A nanobody against a VapC family toxin

The surface covered by this nanobody was largely helical, combining a tryptophan, several leucines and alanines, and scattered polar side chains. It belonged to a VapC family toxin from a type II toxin-antitoxin system of Actinomycetes. All structures described here were computer models, and the outcomes were predicted from them, not measured.

Target sequence: MTALVIEASVLVSLWLDLGDSPTISRRLEGTTLHAADHLFVEAVNVLRRRRNTGHLDRAAAETAFAGVTAAPIRRWPFALVSERMRELGPDVSTCDPAYVARAERLRAPLLTRDVKLSRVPGMRCDIEIC

Starting nanobody: QVQLQESGGGLVQSGGSLRLSCAASRNLSSFNLMGWYRQAPGNQRELVASITSDGRANYVDSVKGRFTISRDIAENTVYLQMNSLNPEDTAVYYCKGLYASGYGFGFYWGKGTQVTVSS

Predicted structure:
């Protein structure tokens, strides 16, 4: 089992069956999933926003809420990565730096939907775009 | 390999009933959430019902009171009991599961089973 760090948007895409979800599902096979401490708050807020704006049915939202919280993802306290997060700030504009710092600490890839992140210099982990 | 296989579809008269089954190739206890989805011709696949590992069911409004989702851990099977069927229920029905165990994590779909409700 290899470690993989994911951000909230990846998890939400899986539950909403967005575009590349089959490819993402295959990438997750055989991995142990890790994320920043606030993963579930972030994912729930994305789902709430889509429901509240009429882009996600109530029953589908409830199913996705249940799925997000049931996902076997190890979350890591902010305190363990806080210094590296502060160093990353300006260069990591669209992805929460906590996910990057966690991937670096674990020496594991970060799976992200942020294409710009693959071009940021000085990263200490592999960036995989989905 | 995690696999889901639907069965129990077919042709039924309006007002009739069908019971769909979704057999899992791994222990059902390792599926944290299971759901039934359907896709009518020309439409997007949509949720019908879901059930958590502790037995909580959720239904879209159009099927509440008519459909029941359930699990049988011993048979490794999730069921969708469909009563009071009408032609608007005609679709291909798919099983979807969230698998999570020591062997990995993923979302898996079955291949679908056709349900046709005649008027």
């Amino acid at each position: 089992m290899t470690a993989l760090v994911i951000e909230a948007s990846v998890l939400v895409s899986l539950w909403l069956d967005l575009g590349d979800s089959p490819t993402i599902s295959r990438r997750l096979e055989g991995t142990t999933l890790h994320a920043a401490d606030h993963l579930f708050v972030e994912a729930v807020n994305v789902l709430r926003r889509r429901r509240n704006t009429g882009h996600l049915d109530r029953a589908a939202a409830e199913t996705a809420f249940a799925g997000v919280t049931a996902a076997p993802i190890r979350r890591w306290p902010f305190a363990l990565v806080s210094e590296r997060m502060r160093e990353l700030g300006p260069d990591v504009s669209t992805c929460d730096p906590a996910y990057v710092a966690r991937a670096e600490r674990l020496r594991a890839p970060l799976l992200t939907r942020d294409v710009k992140l693959s071009r940021v210099p000085g990263m200490r982990c592999d960036i995989e775009i989905c | 390999q995690v696999q889901l296989q639907e069965s129990g579809g077919g042709l039924v008269q309006s007002g009739g009933s069908l019971r769909l089954s979704c057999a899992a190739s791994r222990n059902l206890s390792s599926f944290n959430l299971m759901g039934w989805y359907r896709q009518a011709p020309g439409n997007q696949r949509e949720l019908v019902a879901s059930i958590t590992s502790d037995g909580r069911a959720n239904y879209v409004d159009s099927v509440k009171g008519r459909f029941t989702i359930s699990r049988d851990i011993a048979e490794n099977t999730v069921y969708l009991q469909m009563n009071s069927l009408n032609p608007e229920d005609t679709a291909v029905y798919y099983c979807k599961g969230l698998y999570a165990s020591g062997y990995g994590f993923g979302f898996y779909w079955g291949k679908g089973t056709q349900v046709t409700v005649s008027s």

Residues are numbered sequentially along each chain, not by an antibody scheme. Each step was made on, and compared with, the working design, meaning the best so far.

1. N32->I/F105->K changed the binder's CDR1 asparagine, which hydrogen-bonded to the backbone of target A70, and a CDR3 phenylalanine lying against target L28, L33, A71 and P72. The variant ranked worse. The isoleucine touched A70 without the bond, and the lysine reached only P72, suggesting that charge suited this nonpolar patch poorly.

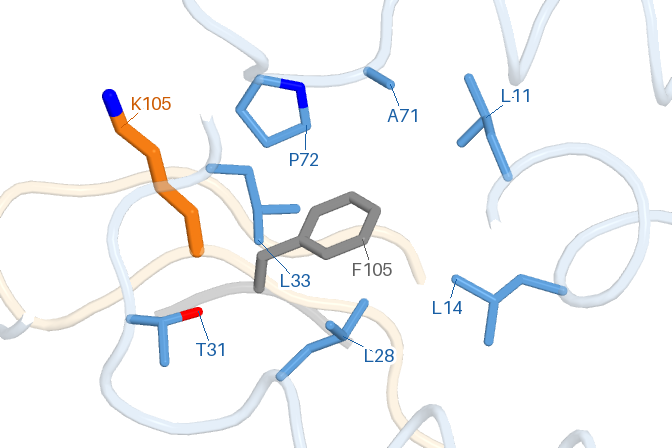
Binder F105->K, with the old side chain gray, the new one orange, and target residues including L28, L33 and P72 blue. Only one of the repeated predictions is pictured each time, with dashes for its possible hydrogen bonds; some don't hold up in repeat predictions, and the text doesn't count them.

2. S50->Y/A100->R replaced a CDR2 serine hydrogen-bonded to target T63 and a CDR3 alanine resting on target P72. The design came out far behind in the prediction. It could not be placed reliably on the target, perhaps because one or both larger side chains lacked room.

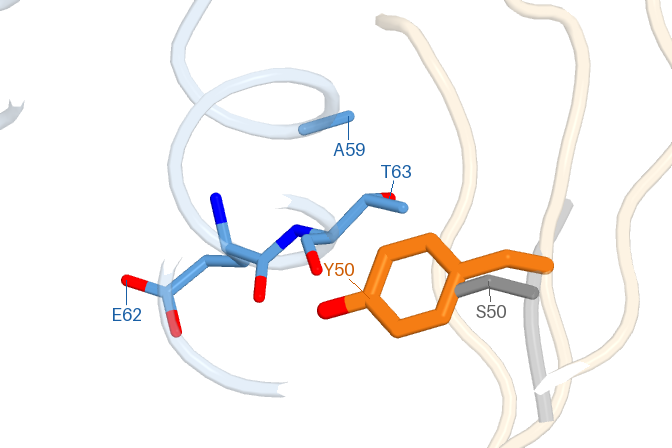
Binder S50->Y beside target A59, E62 and T63.

3. L33->Y/G104->Y/F105->S altered the binder's CDR1 leucine, seated against target W15, T63 and A66, a CDR3 glycine grazing target M1, G30 and T31, and the phenylalanine on the nonpolar patch. Predicted binding was much worse. No dependable arrangement emerged, so crowding and lost hydrophobic contact remained only possible explanations.

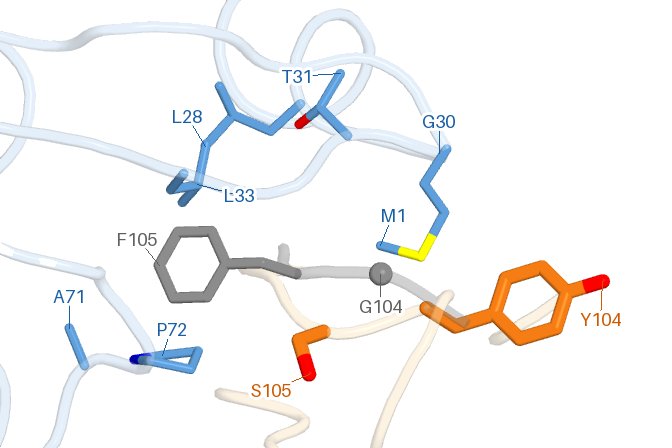
Binder G104->Y/F105->S with target M1, L28, T31, L33 and P72.

4. N32->L/R56->T/G104->P replaced the asparagine bonded to target A70, a CDR2 arginine without lasting contact, and the same glycine. This variant ranked far worse. Its position on the target was uncertain; proline may have distorted CDR3, but the mutations were not separated.

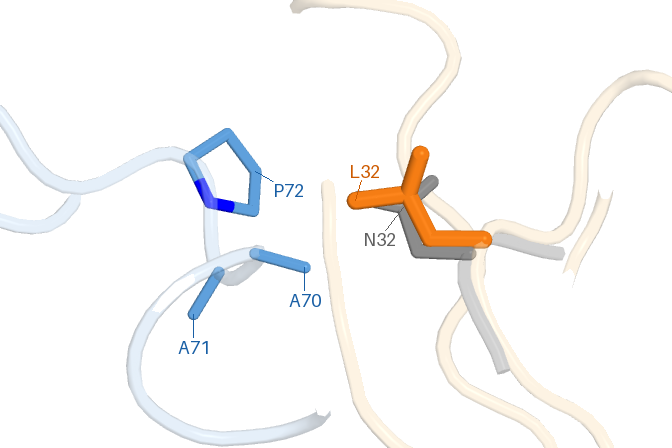
Binder N32->L near target A70, A71 and P72.

5. A100->M/F107->Y changed the alanine on target P72 and a CDR3 phenylalanine against target L14 and W15. The modelled interface deteriorated. Both positions kept their partners and the methionine added target A71, so the contacts did not explain the decline.

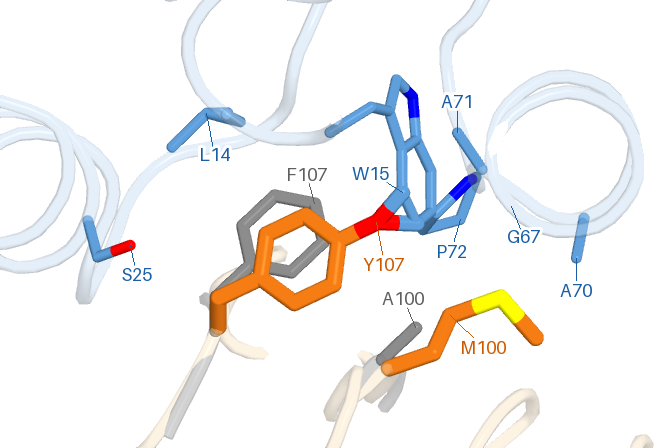
Binder A100->M/F107->Y with target L14, W15, A71 and P72.

6. L98->Q/S101->R/G104->S altered a CDR3 leucine touching target W15, a serine with no regular partner, and the glycine near target M1. The variant came out ahead in the prediction and became the working design. The glutamine lay against target W15 and G67, hydrogen-bonding to the former and to the backbone of the latter. Since the other new residues made little or no contact, these bonds were the likeliest cause, though not an isolated one.

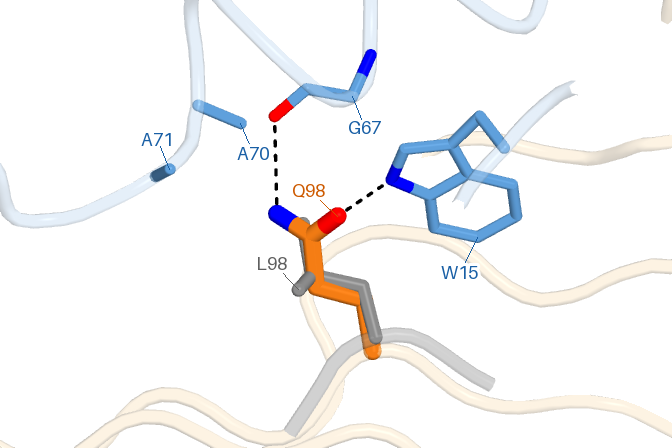
Binder L98->Q beside target W15 and G67.

7. N32->P alone removed the asparagine bonded to the backbone of target A70. The ranking hardly moved, and the mutation was not kept. Proline still touched A70, implying that this hydrogen bond was dispensable and that its loss probably did not account for steps 1 and 4.

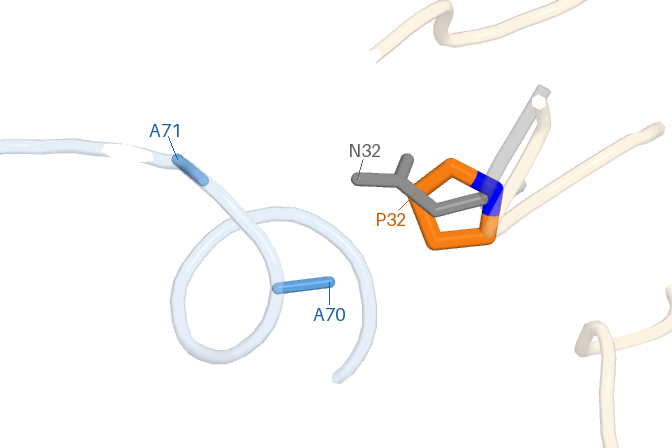
Binder N32->P next to target A70 and A71.

8. K96->A shortened a CDR3 lysine that hydrogen-bonded to the backbone of target L14. The result was predicted to bind better and was carried forward. Alanine made no lasting contact, but binder Y37 now met target W15 and bonded to its backbone, while binder N58 lost its bond to target T63. Removing the lysine may have spared the cost of burying a charge and let the framework settle closer.

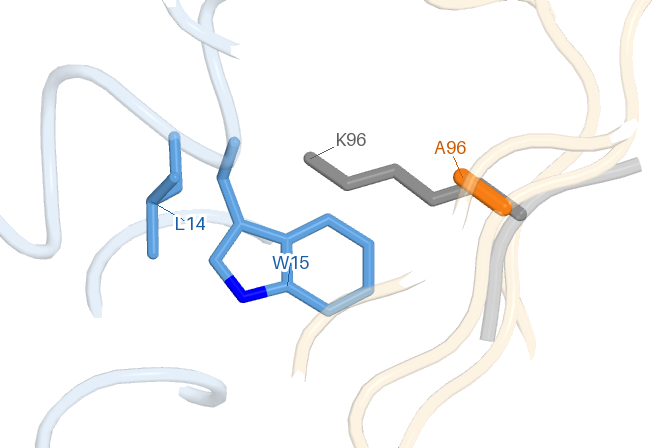
Binder K96->A with target L14 and W15.

9. Y108->R replaced a CDR3 tyrosine that touched and hydrogen-bonded to target E29. Predicted binding was about the same, and the working design stood. Arginine formed a salt bridge with E29, and binder Y99 also bonded to it. Such pairings must compete with water, which may explain the lack of gain.

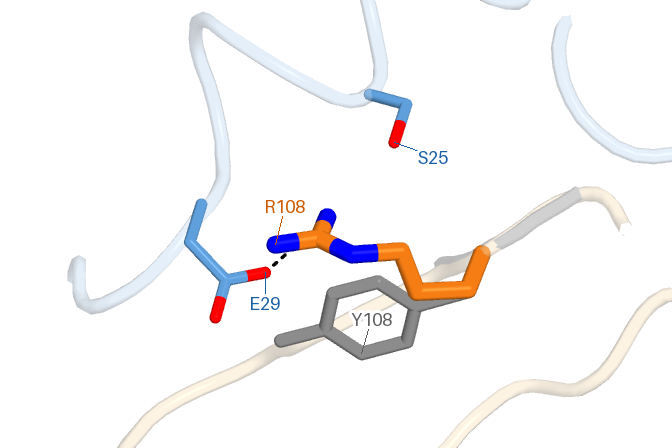
Binder Y108->R near target S25 and E29.

10. N58->G/G102->P/F107->L changed a CDR2 asparagine bonded to target E62 and the A59 backbone, a glycine brushing target P72, and the phenylalanine on target L14, W15 and S25. The design was expected to be a weaker binder. Neither the new glycine nor the proline held a contact, while the leucine kept W15 and bonded through its backbone to S25 but lost L14. The losses in either CDR could have been responsible.

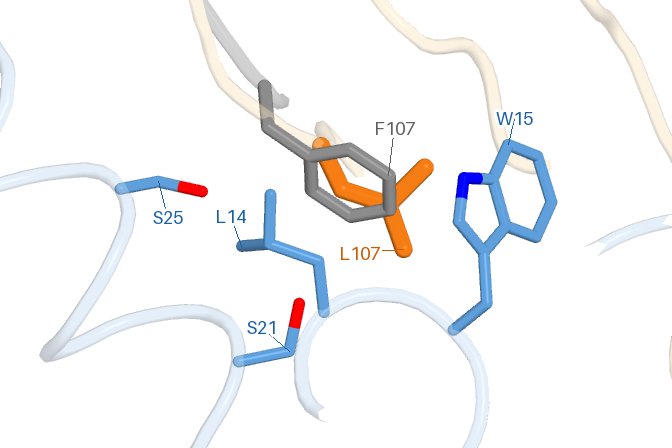
Binder F107->L among target L14, W15, S21 and S25.

11. N32->M/F105->L/Y108->D replaced the partners of target A70, the nonpolar patch (now including L11 and L14) and E29, respectively. The variant ranked about level and was set aside. Methionine still touched A70, leucine held target L33, A71 and P72, and aspartate only skimmed target S25. Apparently neither aromatic ring was essential.

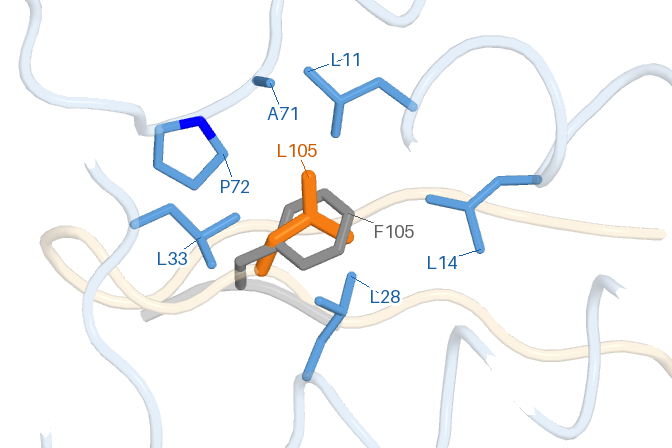
Binder F105->L with target L11, L14, L28, L33, A71 and P72.

12. N58->Y exchanged the asparagine bonded to target A59 and E62. The prediction was essentially unchanged, so asparagine stayed. Tyrosine lay against both residues without hydrogen bonds, its broader surface perhaps compensating for them.

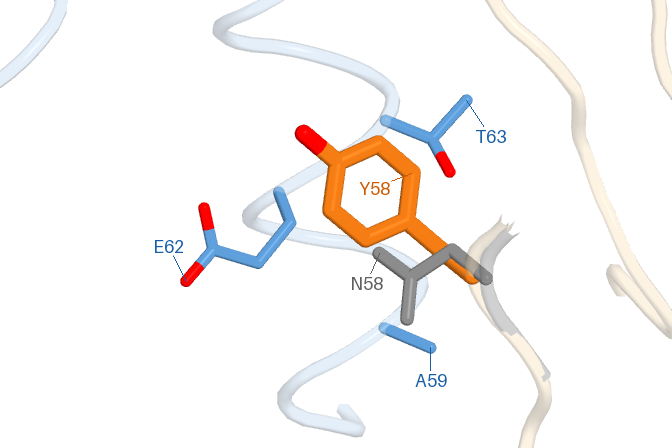
Binder N58->Y beside target A59, E62 and T63.

13. Y59->L/Y103->H/F105->S altered a CDR2 tyrosine scarcely reaching target A59, a CDR3 tyrosine against target R74, and the phenylalanine on the nonpolar patch. The modelled interface deteriorated. Histidine touched target M1 instead, serine all but left the patch, and binder Q98 lost its bond to target W15. Uncovering the patch was a plausible cause, consistent with steps 1 and 3.

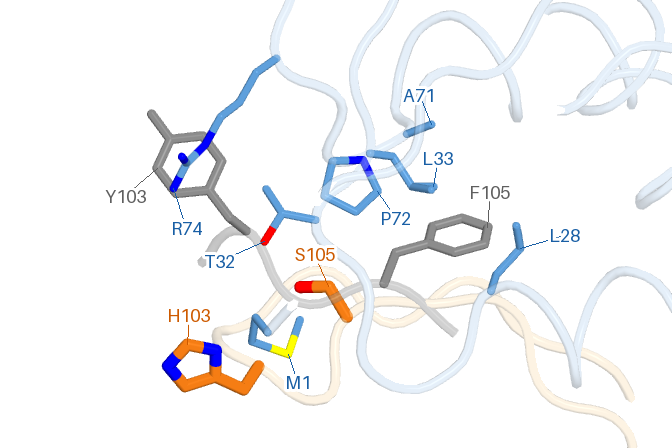
Binder Y103->H/F105->S with target M1, L33, P72 and R74.

14. F105->M/F107->V replaced both CDR3 phenylalanines, one on the nonpolar patch and the other on target L14, W15 and S25. The variant ranked better and became the working design. Methionine contacted target L14, L33 and P72, while valine retained L14 and W15 and bonded through its backbone to S25. Binder Y37 and R45 gained contact with target L18, although that had also happened in steps 10 and 12 without a better ranking. The smaller hydrophobic pair may have fitted more comfortably, but neither mutation could be credited alone.

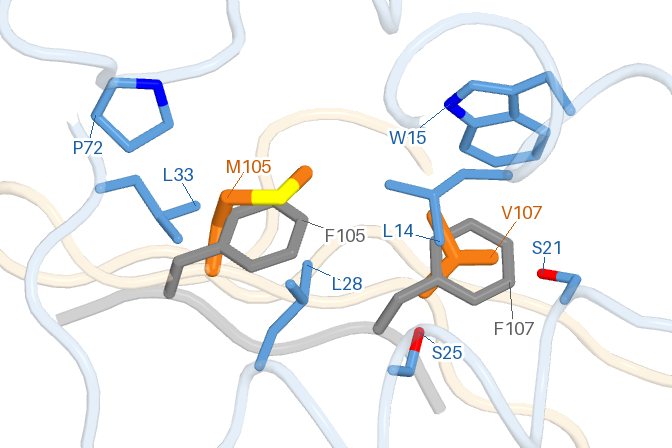
Binder F105->M/F107->V with target L14, W15, S25, L33 and P72.

15. Y59->R/Y108->I changed two tyrosines in marginal contact, the first with target R58 and A59, the second now with target S25 and E29. The design came out behind in the prediction. Arginine grazed A59, isoleucine had no stable partner, and binder N58 lost the bond it had regained to target T63. These small changes offered no clear explanation.

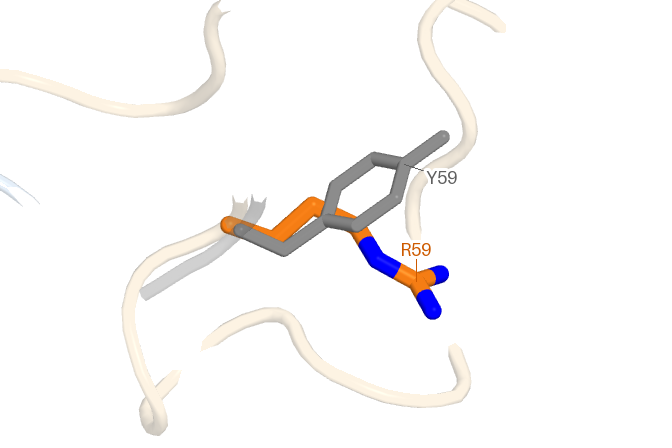
Binder Y59->R, with no target residue near enough to be drawn.

16. N58->T/G102->Y/Y108->E replaced the asparagine bonded to target A59 and T63, the glycine near target P72, and the tyrosine near target S25 and E29. It was predicted to bind worse. Threonine touched target A59 and E62 without hydrogen bonds, and the other new residues found no steady partners. Binder Y103 lost its backbone pairing with target L33 and its contact with target P72 and I73, suggesting that CDR3 had shifted.

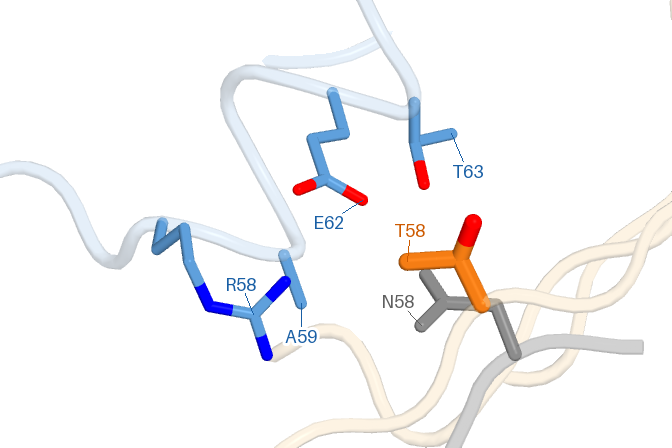
Binder N58->T among target R58, A59, E62 and T63.

The best design was that of step 14, carrying K96->A/L98->Q/S101->R/G104->S/F105->M/F107->V. It ranked far better than the starting nanobody, and its interface was modelled with confidence.

Final sequence: QVQLQESGGGLVQSGGSLRLSCAASRNLSSFNLMGWYRQAPGNQRELVASITSDGRANYVDSVKGRFTISRDIAENTVYLQMNSLNPEDTAVYYCAGQYARGYSMGVYWGKGTQVTVSS

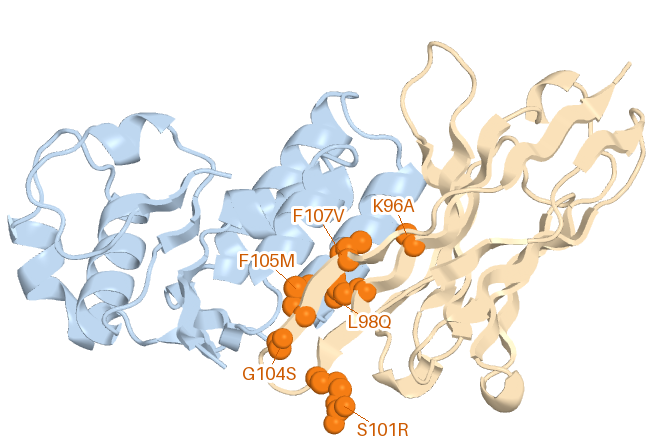
The final complex, with the target pale blue, the binder pale orange, and side chains that differ from the start as orange spheres.

The predictions favored a binder that surrounded target W15 and covered the neighboring nonpolar patch. In CDR3, this meant a small residue at 96, a glutamine at 98 able to bond to target W15 and G67, and hydrophobic side chains at 105 and 107, best as methionine with valine. Binder Y103 extended the interface by pairing with the backbone of target L33. Binder L33, L47, S50 and N58 covered the helix around target T63 with nonpolar contacts and hydrogen bonds, while framework Y37, R45 and W109 met target L18. Binder positions 32 and 108 tolerated some very different side chains, and 58 accepted tyrosine.

The predictions disfavored designs with lysine or serine at binder position 105, tyrosine or leucine at 107, glycine or threonine at 58, bulkier residues at 33, 50 or 100, and proline or tyrosine at 102 or 104. Each of these appeared only alongside other mutations, so the case against any one of them remained an inference.